The target is cupin, a bacterial protein; the sequence shown may be one domain of it.

Target sequence: MTSPPTAVRLGLEPHPEGGWYRRTWTSPAAVGDRPAATAILFLLTAGERSAWHRVDADELWLWHGPGPLTLQLRDPDEEHELGPGAVQLLVPAGRWQATAPAGGEVLVSCVVSPGFRWSGFTLG
Starting antibody, heavy and light variable domains: VH: EVQLVESGGGLVKPGGSLKLSCAASGFTFGFREMSWVRQSPEKRLEWVAEVDPGNTFAYYPDTLTGRFTISRDNAKNTLYLEMTSLRSEDTAMYYCASLSFTFSYWGQGTLVTVSA VL: DIVMTQSPSSLAVSVGEKVTMSCRSSQSYEPLEIIYKFLAWFQQKPGQSPKMLIYWISTRVSGVPDRFTGSGSGTDFTLTISSVQAEDLAVYYCKQENDDPTFGGGTKLEIK

The two are predicted to dock like this:
């Protein structure tokens, strides 16, 4: 398994859901015992996807390109394209989410509030 | 070549304080979470602290909250652990580490002995 | 915290023998919570710091010999060394990261 060039340049490492990530910001403010928010860079290359997962906090996806990305939600089933026409999408806490396989390279930021924790993360 | 070099360990009496340092090189220090992990004389491994890449938030196990403070200085590529109110059960080899799911970087450790 | 229990605490084998050691996690949540696959195995040779061998239950770190195999699911996990070599003398630890990281108590492998 070889890191894509973009992952090398940005210092990204494999994510358990698929793709490549790095934590880039942790809010110094707190909500309880968690940071108020956290942010990562998240990269998918051609054929990669984010597997079905859910998070115990709201997650905002912010698109950086170059390719588009289809986000999928369930209960109810929804599909949303991130790209030039829709550059951000909020996934509410507890919703199951995934992506379709990326058609080409796509970089996003994911902001989670309250801040992300692994004990609040579930792969389906 | 990744190197993590701990220093500042030693012999200290119960109730005392000690500040450990860890000099990092060979990787982009400011991109990585940094941690301290200790190993008791009985060889048990225990995570004791983690700090985010930006030095803005720190995490501790519930059992250690309030006595240990992790921090970092990214300009100096240095990680710190300040320990107060030390107890005999804190006697351990203290490792500086950068832990990921898919790799880990560890120093050689610095020994802290808490004894009357 | 999630407690990781390893067995046996120690064992001794001859070069070329197969070794199996186990790691069991506790559940600190309701039965509906999933103990996820954030399980790793570490090797610590005498006088050295720990070194990761296996992550995500069964994936070998690059450069780790294929005689090391991780397996398991749910709360029960196994590290197998198919043909032990002299350089495998070490203490082996499992670690979970589904919550705050915790390590098992270790299995000491000795070579007869």
């Amino acid at each position: 398994m070889t890191s894509p060039p973009t992952a090398v340049r940005l210092g990204l490492e494999p994510h358990p859901e698929g793709g490549w990530y790095r934590r880039t910001w942790t809010s110094p403010a707190a909500v309880g015992d968690r940071p108020a928010a956290t942010a990562i860079l998240f990269l998918l290359t051609a054929g990669e996807r984010s597997a079905w997962h859910r998070v115990d906090a709201d997650e905002l996806w912010l698109w950086h390109g170059p390719g588009p990305l289809t986000l999928q939600l369930r209960d109810p089933d929804e599909e949303h394209e991130l790209g030039p026409g829709a550059v951000q999408l909020l996934v509410p806490a507890g919703r199951w989410q995934a992506t379709a396989p990326a058609g080409g390279e796509v970089l996003v930021s994911c902001v989670v509030s309250p801040g992300f924790r692994w004990s609040g993360f579930t792969l389906g | 070549e990744v190197q993590l070099v701990e220093s500042g360990g030693g012999l200290v009496k119960p109730g005392g304080s000690l500040k450990l340092s860890c000099a990092a090189s060979g990787f982009t220090f400011g991109f990585r979470e940094m941690s301290w992990v200790r190993q008791s004389p009985e060889k048990r491994l225990e995570w004791v602290a983690e700090v985010d890449p930006g030095n803005t938030f720190a995490y501790y196990p519930d059992t250690l909250t309030g006595r240990f403070t992790i921090s970092r200085d990214n300009a100096k590529n240095t990680l710190y652990l300040e320990m107060t109110s030390l107890r005999s059960e804190d006697t351990a080899m203290y490792y500086c580490a950068s832990l990921s799911f898919t790799f880990s970087y560890w120093g050689q450790g610095t020994l802290v002995t808490v004894s009357a | 915290d999630i407690v990781m229990t390893q067995s046996p605490s120690s064992l001794a084998v001859s070069v070329g023998e197969k070794v199996t050691m186990s790691c069991r996690s506790s559940q600190s949540y309701e039965p509906l919570e999933i103990i996820y696959k954030f399980l790793a195995w570490f090797q610590q040779k005498p006088g050295q710091s720990p070194k990761m061998l296996i992550y995500w239950i069964s994936t070998r770190v690059s450069g780790v010999p294929d005689r090391f195999t991780g397996s398991g699911s749910g709360t029960d996990f196994t590290l197998t060394i198919s043909s032990v070599q002299a350089e495998d003398l070490a203490v082996y630890y499992c670690k979970q990261e589904n919550d705050d990281p915790t390590f098992g108590g270790g299995t000491k492998l000795e070579i007869k």

Every structure and every binding effect described here is computed from models rather than measured, so read each outcome as a prediction; residues are numbered sequentially along each chain.

Trial 1 makes two mutations in CDR-H2, heavy-chain P53->Q/T56->N. In the parent sequence, meaning the best design so far and here the starting one, P53 only grazes target R23. T56 uses its side chain to hydrogen-bond the backbone of target T26 and rests against P28. With both changes, computed binding goes up, and the double mutant becomes the parent sequence. Q53 now lies against R23 and hydrogen-bonds its backbone, while N56 keeps both of T56's contacts. Elsewhere, heavy-chain R32 gains a salt bridge with target E13. A likely reason is that glutamine brings a polar side chain where proline had no hydrogen bond to offer, though the two mutations are not separated.

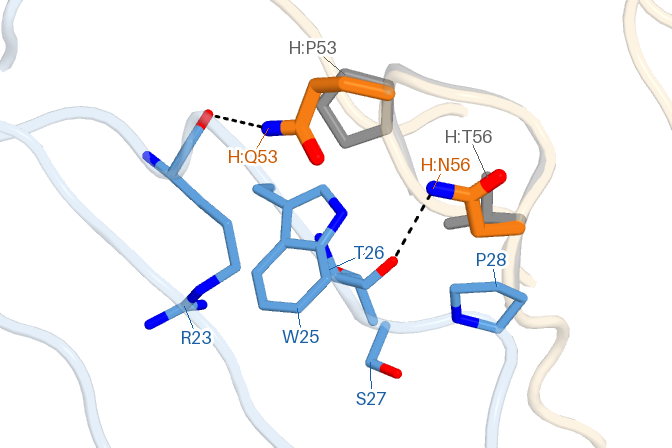
Heavy-chain P53->Q/T56->N beside target R23, T26 and P28, with the old side chains in gray, the new ones in orange and the target's residues in blue. Dashes in these pictures mark polar contacts in a single prediction; the discussion ignores those that don't recur across predictions.

Trial 2 pairs heavy-chain F31->D in CDR-H1 with F101->I in CDR-H3. F31 sits against target G11 and R22, and F101 against P16 and W118. The pair underperforms the parent sequence in silico by a wide margin and is dropped. The model gives no dependable placement for either new residue, so contacts cannot explain the drop or say which mutation matters more.

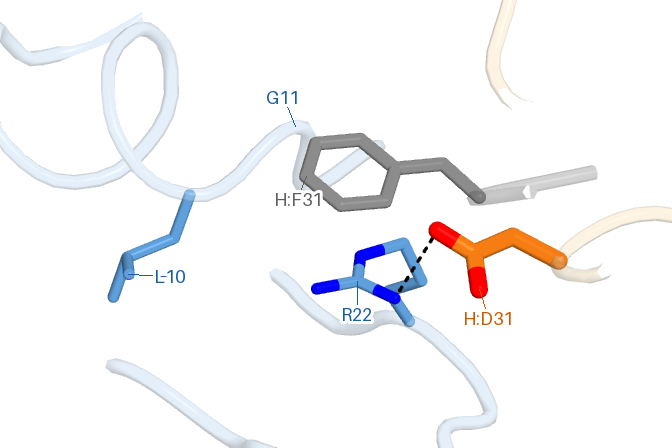
Heavy-chain F31->D near target L10, G11 and R22.

Trial 3 changes three positions: heavy-chain F103->S in CDR-H3, light-chain V61->A in CDR-L2 and light-chain N98->L in CDR-L3. F103 leans on target E13, V61 has no steady contact, and N98 pairs backbone to backbone with S119. Computed binding stays about level, so the parent sequence is kept. S103 hydrogen-bonds E13, and L98 trades the backbone pairing for packing against W118 and S119. Light-chain F38 lets go of P16, while heavy-chain F31 adds L10. Perhaps the polar contact to E13 and the greasy one to W118 make up for what is lost.

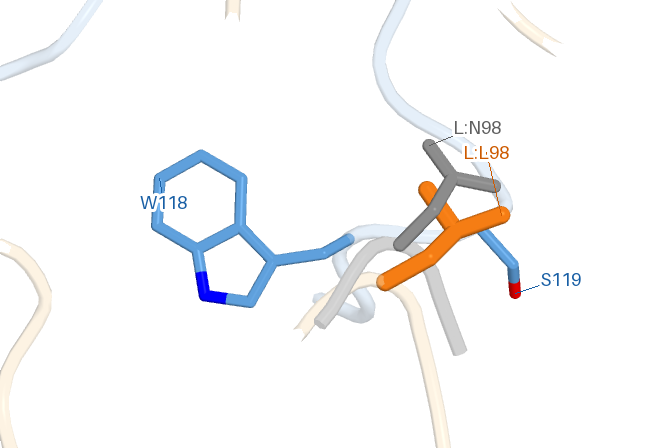
Light-chain N98->L at target W118 and S119.

Trial 4 combines heavy-chain S100->Y/F101->L in CDR-H3 with light-chain F38->D in CDR-L1. S100 hydrogen-bonds target E13, F101 covers P16 and W118, and F38 packs against P16, W118 and F121. The triple mutant falls far below the parent sequence in computed binding and is not carried forward. Y100 still touches E13 but loses the hydrogen bond. L101 keeps P16 and W118, adds Y21 and E13, and bonds E13 through its own backbone. D38 has no steady contact. The likeliest weakness is an acidic side chain facing a largely hydrophobic patch, but Y100 could also contribute.

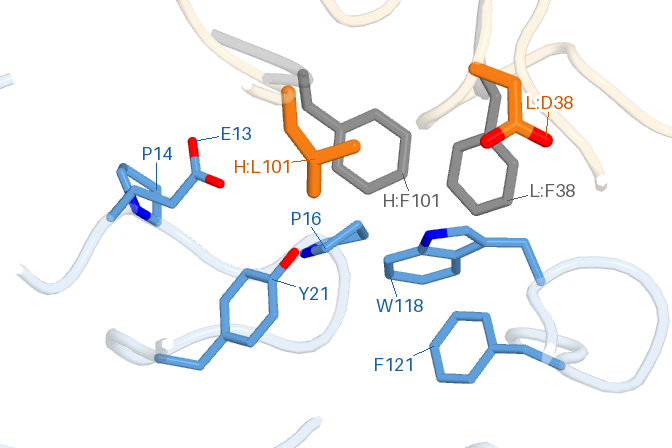
Heavy-chain F101->L and light-chain F38->D around target E13, P16, Y21, W118 and F121.

Trial 5 tests heavy-chain F31->L in CDR-H1 with S100->G in CDR-H3. As before, F31 rests on target G11 and R22, and S100 hydrogen-bonds E13. In silico this is far worse than the parent sequence, which stands. Neither new residue has a trustworthy modelled position. Glycine has no side chain with which to replace serine's hydrogen bond, which may be part of the cause, but the share due to L31 is unknown.

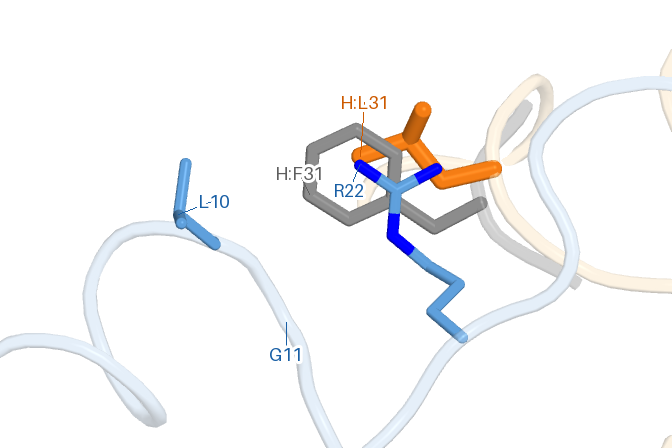
Heavy-chain F31->L, laid onto the earlier design's pose, near target L10, G11 and R22.

Trial 6 makes heavy-chain F57->I in CDR-H2 and S100->R in CDR-H3. F57 spreads over target T26, A30, R34 and P35; S100 holds its hydrogen bond to E13. The outcome is a loss in computed binding, and the parent sequence remains. I57 reaches only T26 and P28. R100 forms a salt bridge with E13, but R32 gives up its own, and D52 and Q53 lose packing on T26 and R23. Isoleucine is smaller than phenylalanine and not aromatic, which fits the reduced coverage; the new charge pair evidently does not compensate.

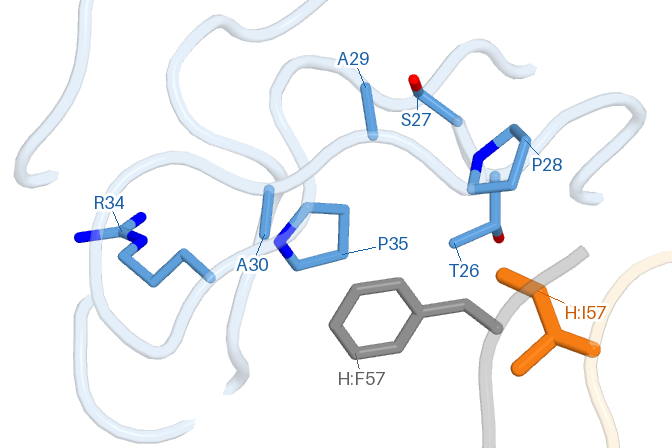
Heavy-chain F57->I among target T26, P28, A30, R34 and P35.

Trial 7 introduces heavy-chain R32->P in CDR-H1 and T102->I in CDR-H3. R32 has its salt bridge with target E13, and T102 packs against P14. Computed binding goes down, so neither mutation is kept. P32 has no steady contact. I102 holds P14 and adds E13, yet neighbouring F101 leaves P16 and W118. Proline cannot replace arginine's positive charge opposite E13, a plausible part of the loss alongside the shift of F101.

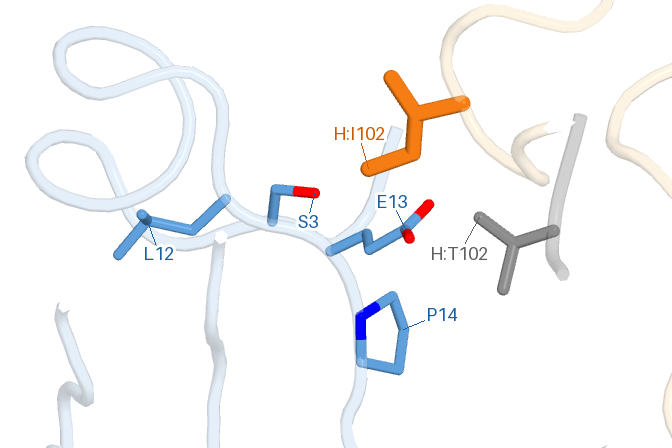
Heavy-chain T102->I near target E13 and P14, with the old binder laid onto the new pose.

Trial 8 joins heavy-chain R32->Y with light-chain W56->I in CDR-L2. R32 pairs with target E13, while W56 covers P14, H15 and P16. This variant underperforms the parent sequence, which carries on unchanged. Y32 hydrogen-bonds the backbone of G11 but cannot form the salt bridge, and I56 touches nothing steadily. Losing the charge pair and losing the broad indole surface could each account for the result.

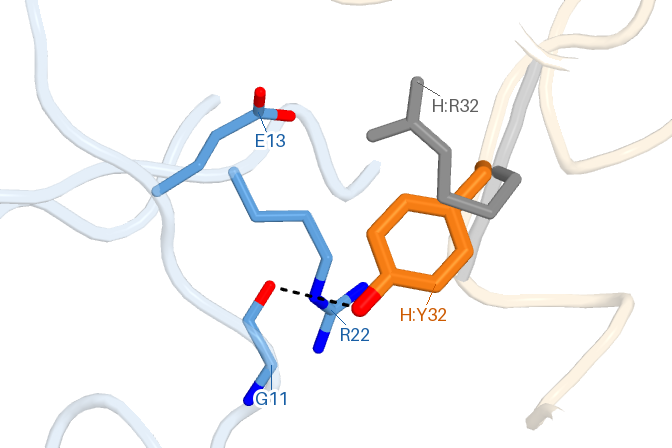
Heavy-chain R32->Y near target G11, E13 and R22.

Trial 9 changes heavy-chain D52->N/F57->P in CDR-H2 and light-chain W56->F. D52 packs on target T26, F57 on T26, A30, R34 and P35, and W56 on P14, H15 and P16. Computed binding drops steeply, and the parent sequence holds. N52 only brushes T26, P57 keeps T26 alone, and F56 keeps P16 alone. The R32 salt bridge and N56's hydrogen bond also disappear. Proline offers much less surface than phenylalanine, a probable contributor among several.

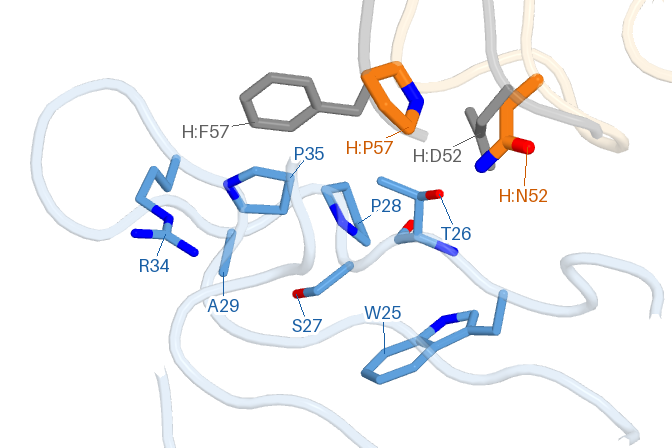
Heavy-chain D52->N/F57->P beside target T26, R34 and P35.

Trial 10 puts two larger aromatics into CDR-H2, heavy-chain D52->F/F57->W. The residues they replace pack on target T26 and, for F57, also on A30, R34 and P35. In silico the pair does far worse than the parent sequence and is discarded. W57 itself looks well placed: it keeps every F57 contact, adds D33 and hydrogen-bonds the backbone of S27. F52 packs on R23 and T26. However, Q53 loses its packing on R23, N56 its hydrogen bond to T26, and light-chain N98 its pairing with S119. The bulk of F52 may disturb these neighbours, though this trial alone cannot clear W57.

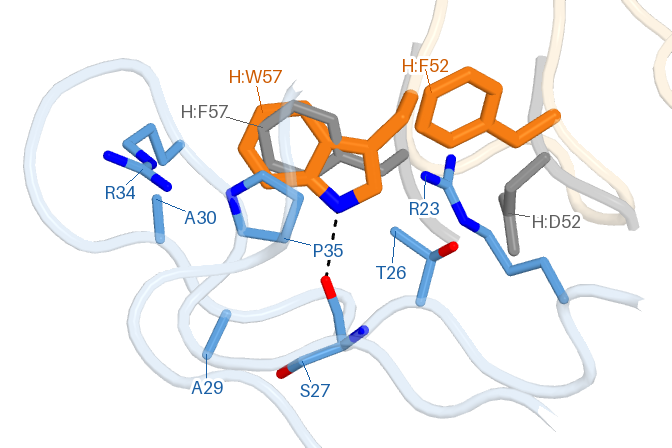
Heavy-chain D52->F/F57->W among target R23, T26, S27, A30, R34 and P35.

Trial 11 combines heavy-chain R32->Y with light-chain F38->L in CDR-L1 and D99->G in CDR-L3. R32 has the E13 salt bridge, F38 packs on target P16, W118 and F121, and D99 skims S119. Computed binding is worse, and the parent sequence is retained. Y32 just grazes G11, L38 keeps only W118, and G99 has no steady contact. T102 gains hydrogen bonds to E13, but N98 loses its pairing with S119. The missing positive charge opposite E13 is again a reasonable suspect, not an isolated one.

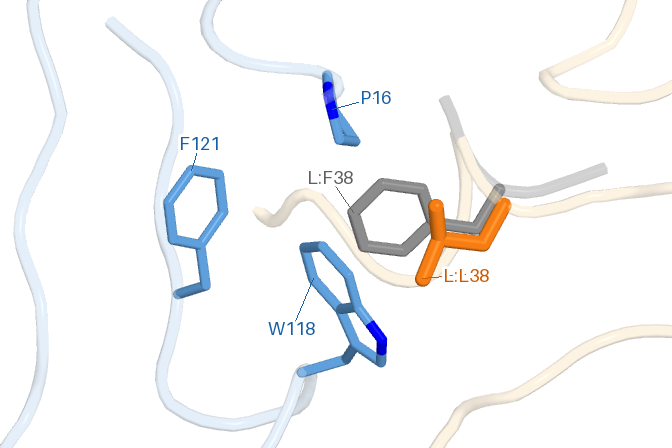
Light-chain F38->L facing target P16, W118 and F121.

Trial 12 makes heavy-chain D52->A/F57->I and light-chain W56->M. The original residues cover target T26 (D52), T26, A30, R34 and P35 (F57), and P14, H15 and P16 (W56). The set ranks far below the parent sequence, so it goes no further. A52 scarcely meets T26, I57 reaches T26 and P28, and M56 keeps only P16. Q53 and N56 also lose their backbone hydrogen bonds to R23 and T26. Smaller, non-aromatic side chains at 57 and 56 fit the shrinking contact, but the blame cannot be divided.

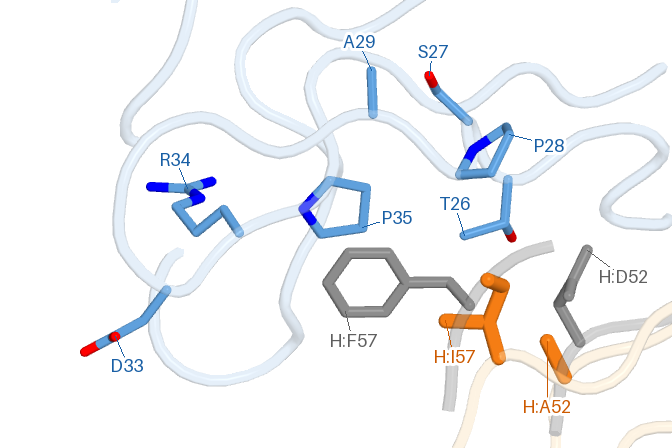
Heavy-chain D52->A/F57->I near target T26, P28, R34 and P35.

Trial 13 sets heavy-chain F57->W beside light-chain F38->S. F57 has its usual footprint on target T26, A30, R34 and P35, and F38 packs on P16, W118 and F121. Computed binding is essentially unchanged, and the parent sequence stays. W57 keeps the whole footprint and adds P28. S38 touches nothing steadily, and N98 loses its pairing with S119, while light-chain D99 gains hydrogen bonds to W118 and S119. Gains from the larger aromatic may be offsetting the small polar residue at 38.

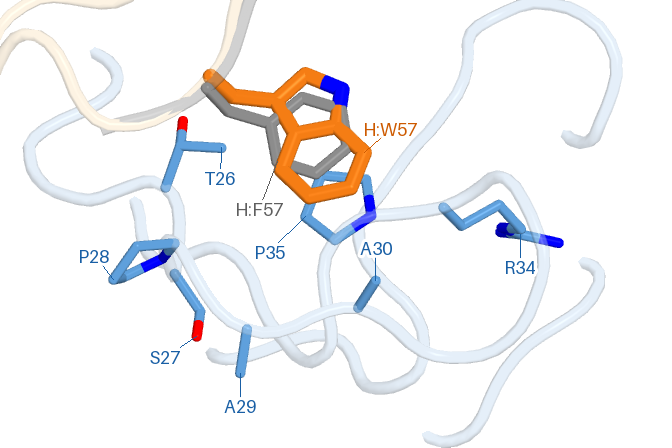
Heavy-chain F57->W across target T26, P28, A30, R34 and P35.

Trial 14 tries F57->W again, now with heavy-chain Y59->S in CDR-H2 and light-chain I57->A in CDR-L2. F57 has the same footprint as before, Y59 only brushes target T26 and P35, and light-chain I57 has no steady contact. The triple mutant outperforms the parent sequence in silico and replaces it. W57 again covers T26, P28, A30, R34 and P35, while S59 and A57 make no steady contact. Light-chain I35 gains F121, although W56 gives up H15 and P16. Tryptophan's larger aromatic surface is the most visible gain, but the other two mutations may help.

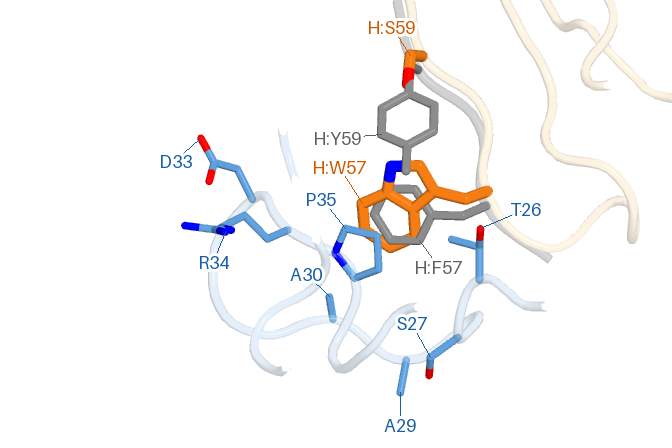
Heavy-chain F57->W/Y59->S near target T26, A30, D33, R34 and P35.

Trial 15 shortens one residue and charges another: heavy-chain F31->A in CDR-H1 and F103->K in CDR-H3. F31 packs on target G11 and R22, F103 on E13. The result is about level with the parent sequence, which is kept. A31 still meets R22, and K103 lightly touches E13. Lysine's positive charge is at least compatible with acidic E13, which may help balance the smaller residue at 31.

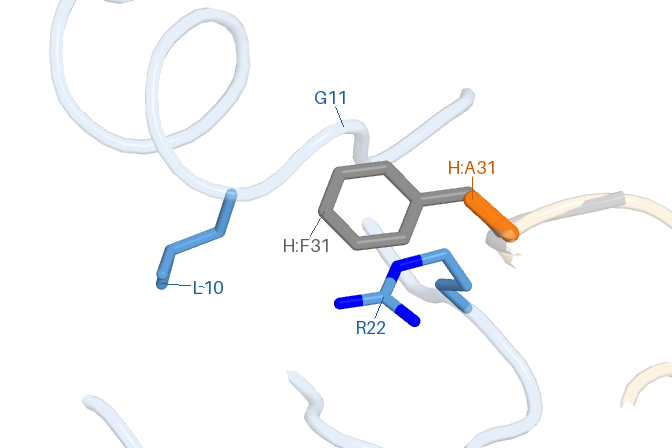
Heavy-chain F31->A near target L10, G11 and R22.

Trial 16 makes conservative changes, heavy-chain R32->K/F101->L and light-chain F38->L. R32 pairs with target E13 and hydrogen-bonds the backbone of G11; F101 packs on P16 and W118, and F38 on those two plus F121. Computed binding barely moves, so the parent sequence stays. K32 keeps the salt bridge but not the G11 bond, L101 keeps both contacts, and L38 keeps W118. Preserved charge and hydrophobicity probably explain the tolerance.

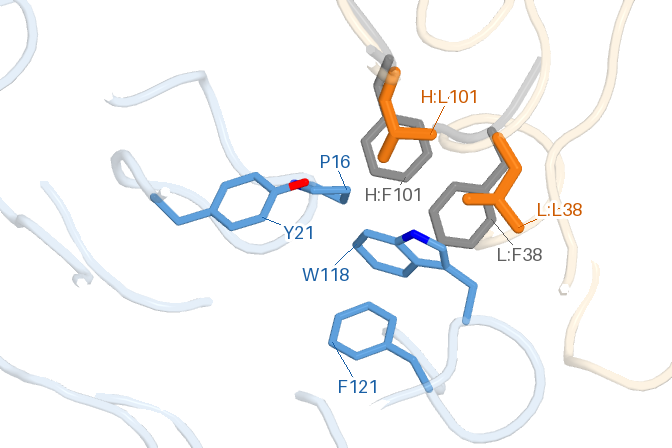
Heavy-chain F101->L and light-chain F38->L around target P16, Y21, W118 and F121.

The best design overall is the one from trial 14, predicted to bind far better than the starting antibody. It carries heavy-chain P53->Q/T56->N/F57->W/Y59->S and light-chain I57->A.

Best design, heavy and light variable domains: VH: EVQLVESGGGLVKPGGSLKLSCAASGFTFGFREMSWVRQSPEKRLEWVAEVDQGNNWASYPDTLTGRFTISRDNAKNTLYLEMTSLRSEDTAMYYCASLSFTFSYWGQGTLVTVSA VL: DIVMTQSPSSLAVSVGEKVTMSCRSSQSYEPLEIIYKFLAWFQQKPGQSPKMLIYWASTRVSGVPDRFTGSGSGTDFTLTISSVQAEDLAVYYCKQENDDPTFGGGTKLEIK

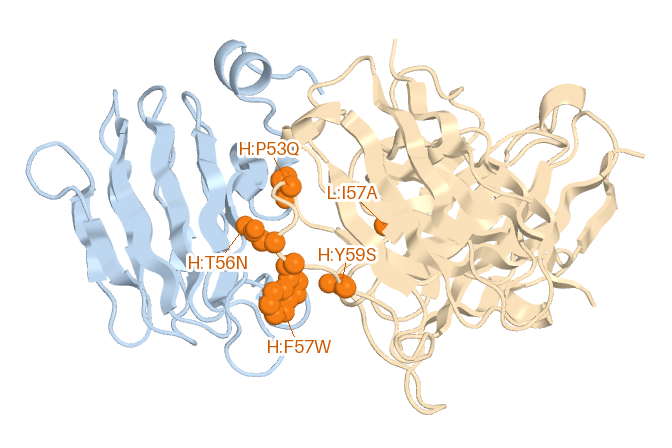
The whole final complex, with the target in pale blue, the binder in pale orange and the side chains that differ from the start as orange spheres.

For this target, the predictions favor a broad aromatic at heavy-chain 57, over target T26, A30, R34 and P35. Tryptophan is in the best design, whereas isoleucine and proline appear only in losing combinations. Around it, Q53 and N56 supply side-chain hydrogen bonds to the backbones of R23 and T26. D52 is best left alone: asparagine, alanine and phenylalanine there all coincide with large losses, though never in isolation.

Acidic E13 favors a positive charge at heavy-chain 32. Lysine is tolerated, while tyrosine and proline occur only in weaker designs. S100 also deserves caution, since tyrosine, glycine and arginine all accompany losses, even when arginine makes its own salt bridge. Position 103 is more forgiving, accepting serine or lysine in level trials.

Against P16 and W118, hydrophobic side chains suit heavy-chain 101 and light-chain 38, and leucine at both is tolerated together. Avoid an acid at light-chain 38; serine there came out level only alongside W57. Keep light-chain W56, because every replacement tried sits in a losing set. Heavy-chain F31 is less clear: alanine is tolerated, yet aspartate and leucine appear in poor combinations, so their partners may be responsible. Single mutations at 52, 100 and light-chain 56 would settle the most doubt.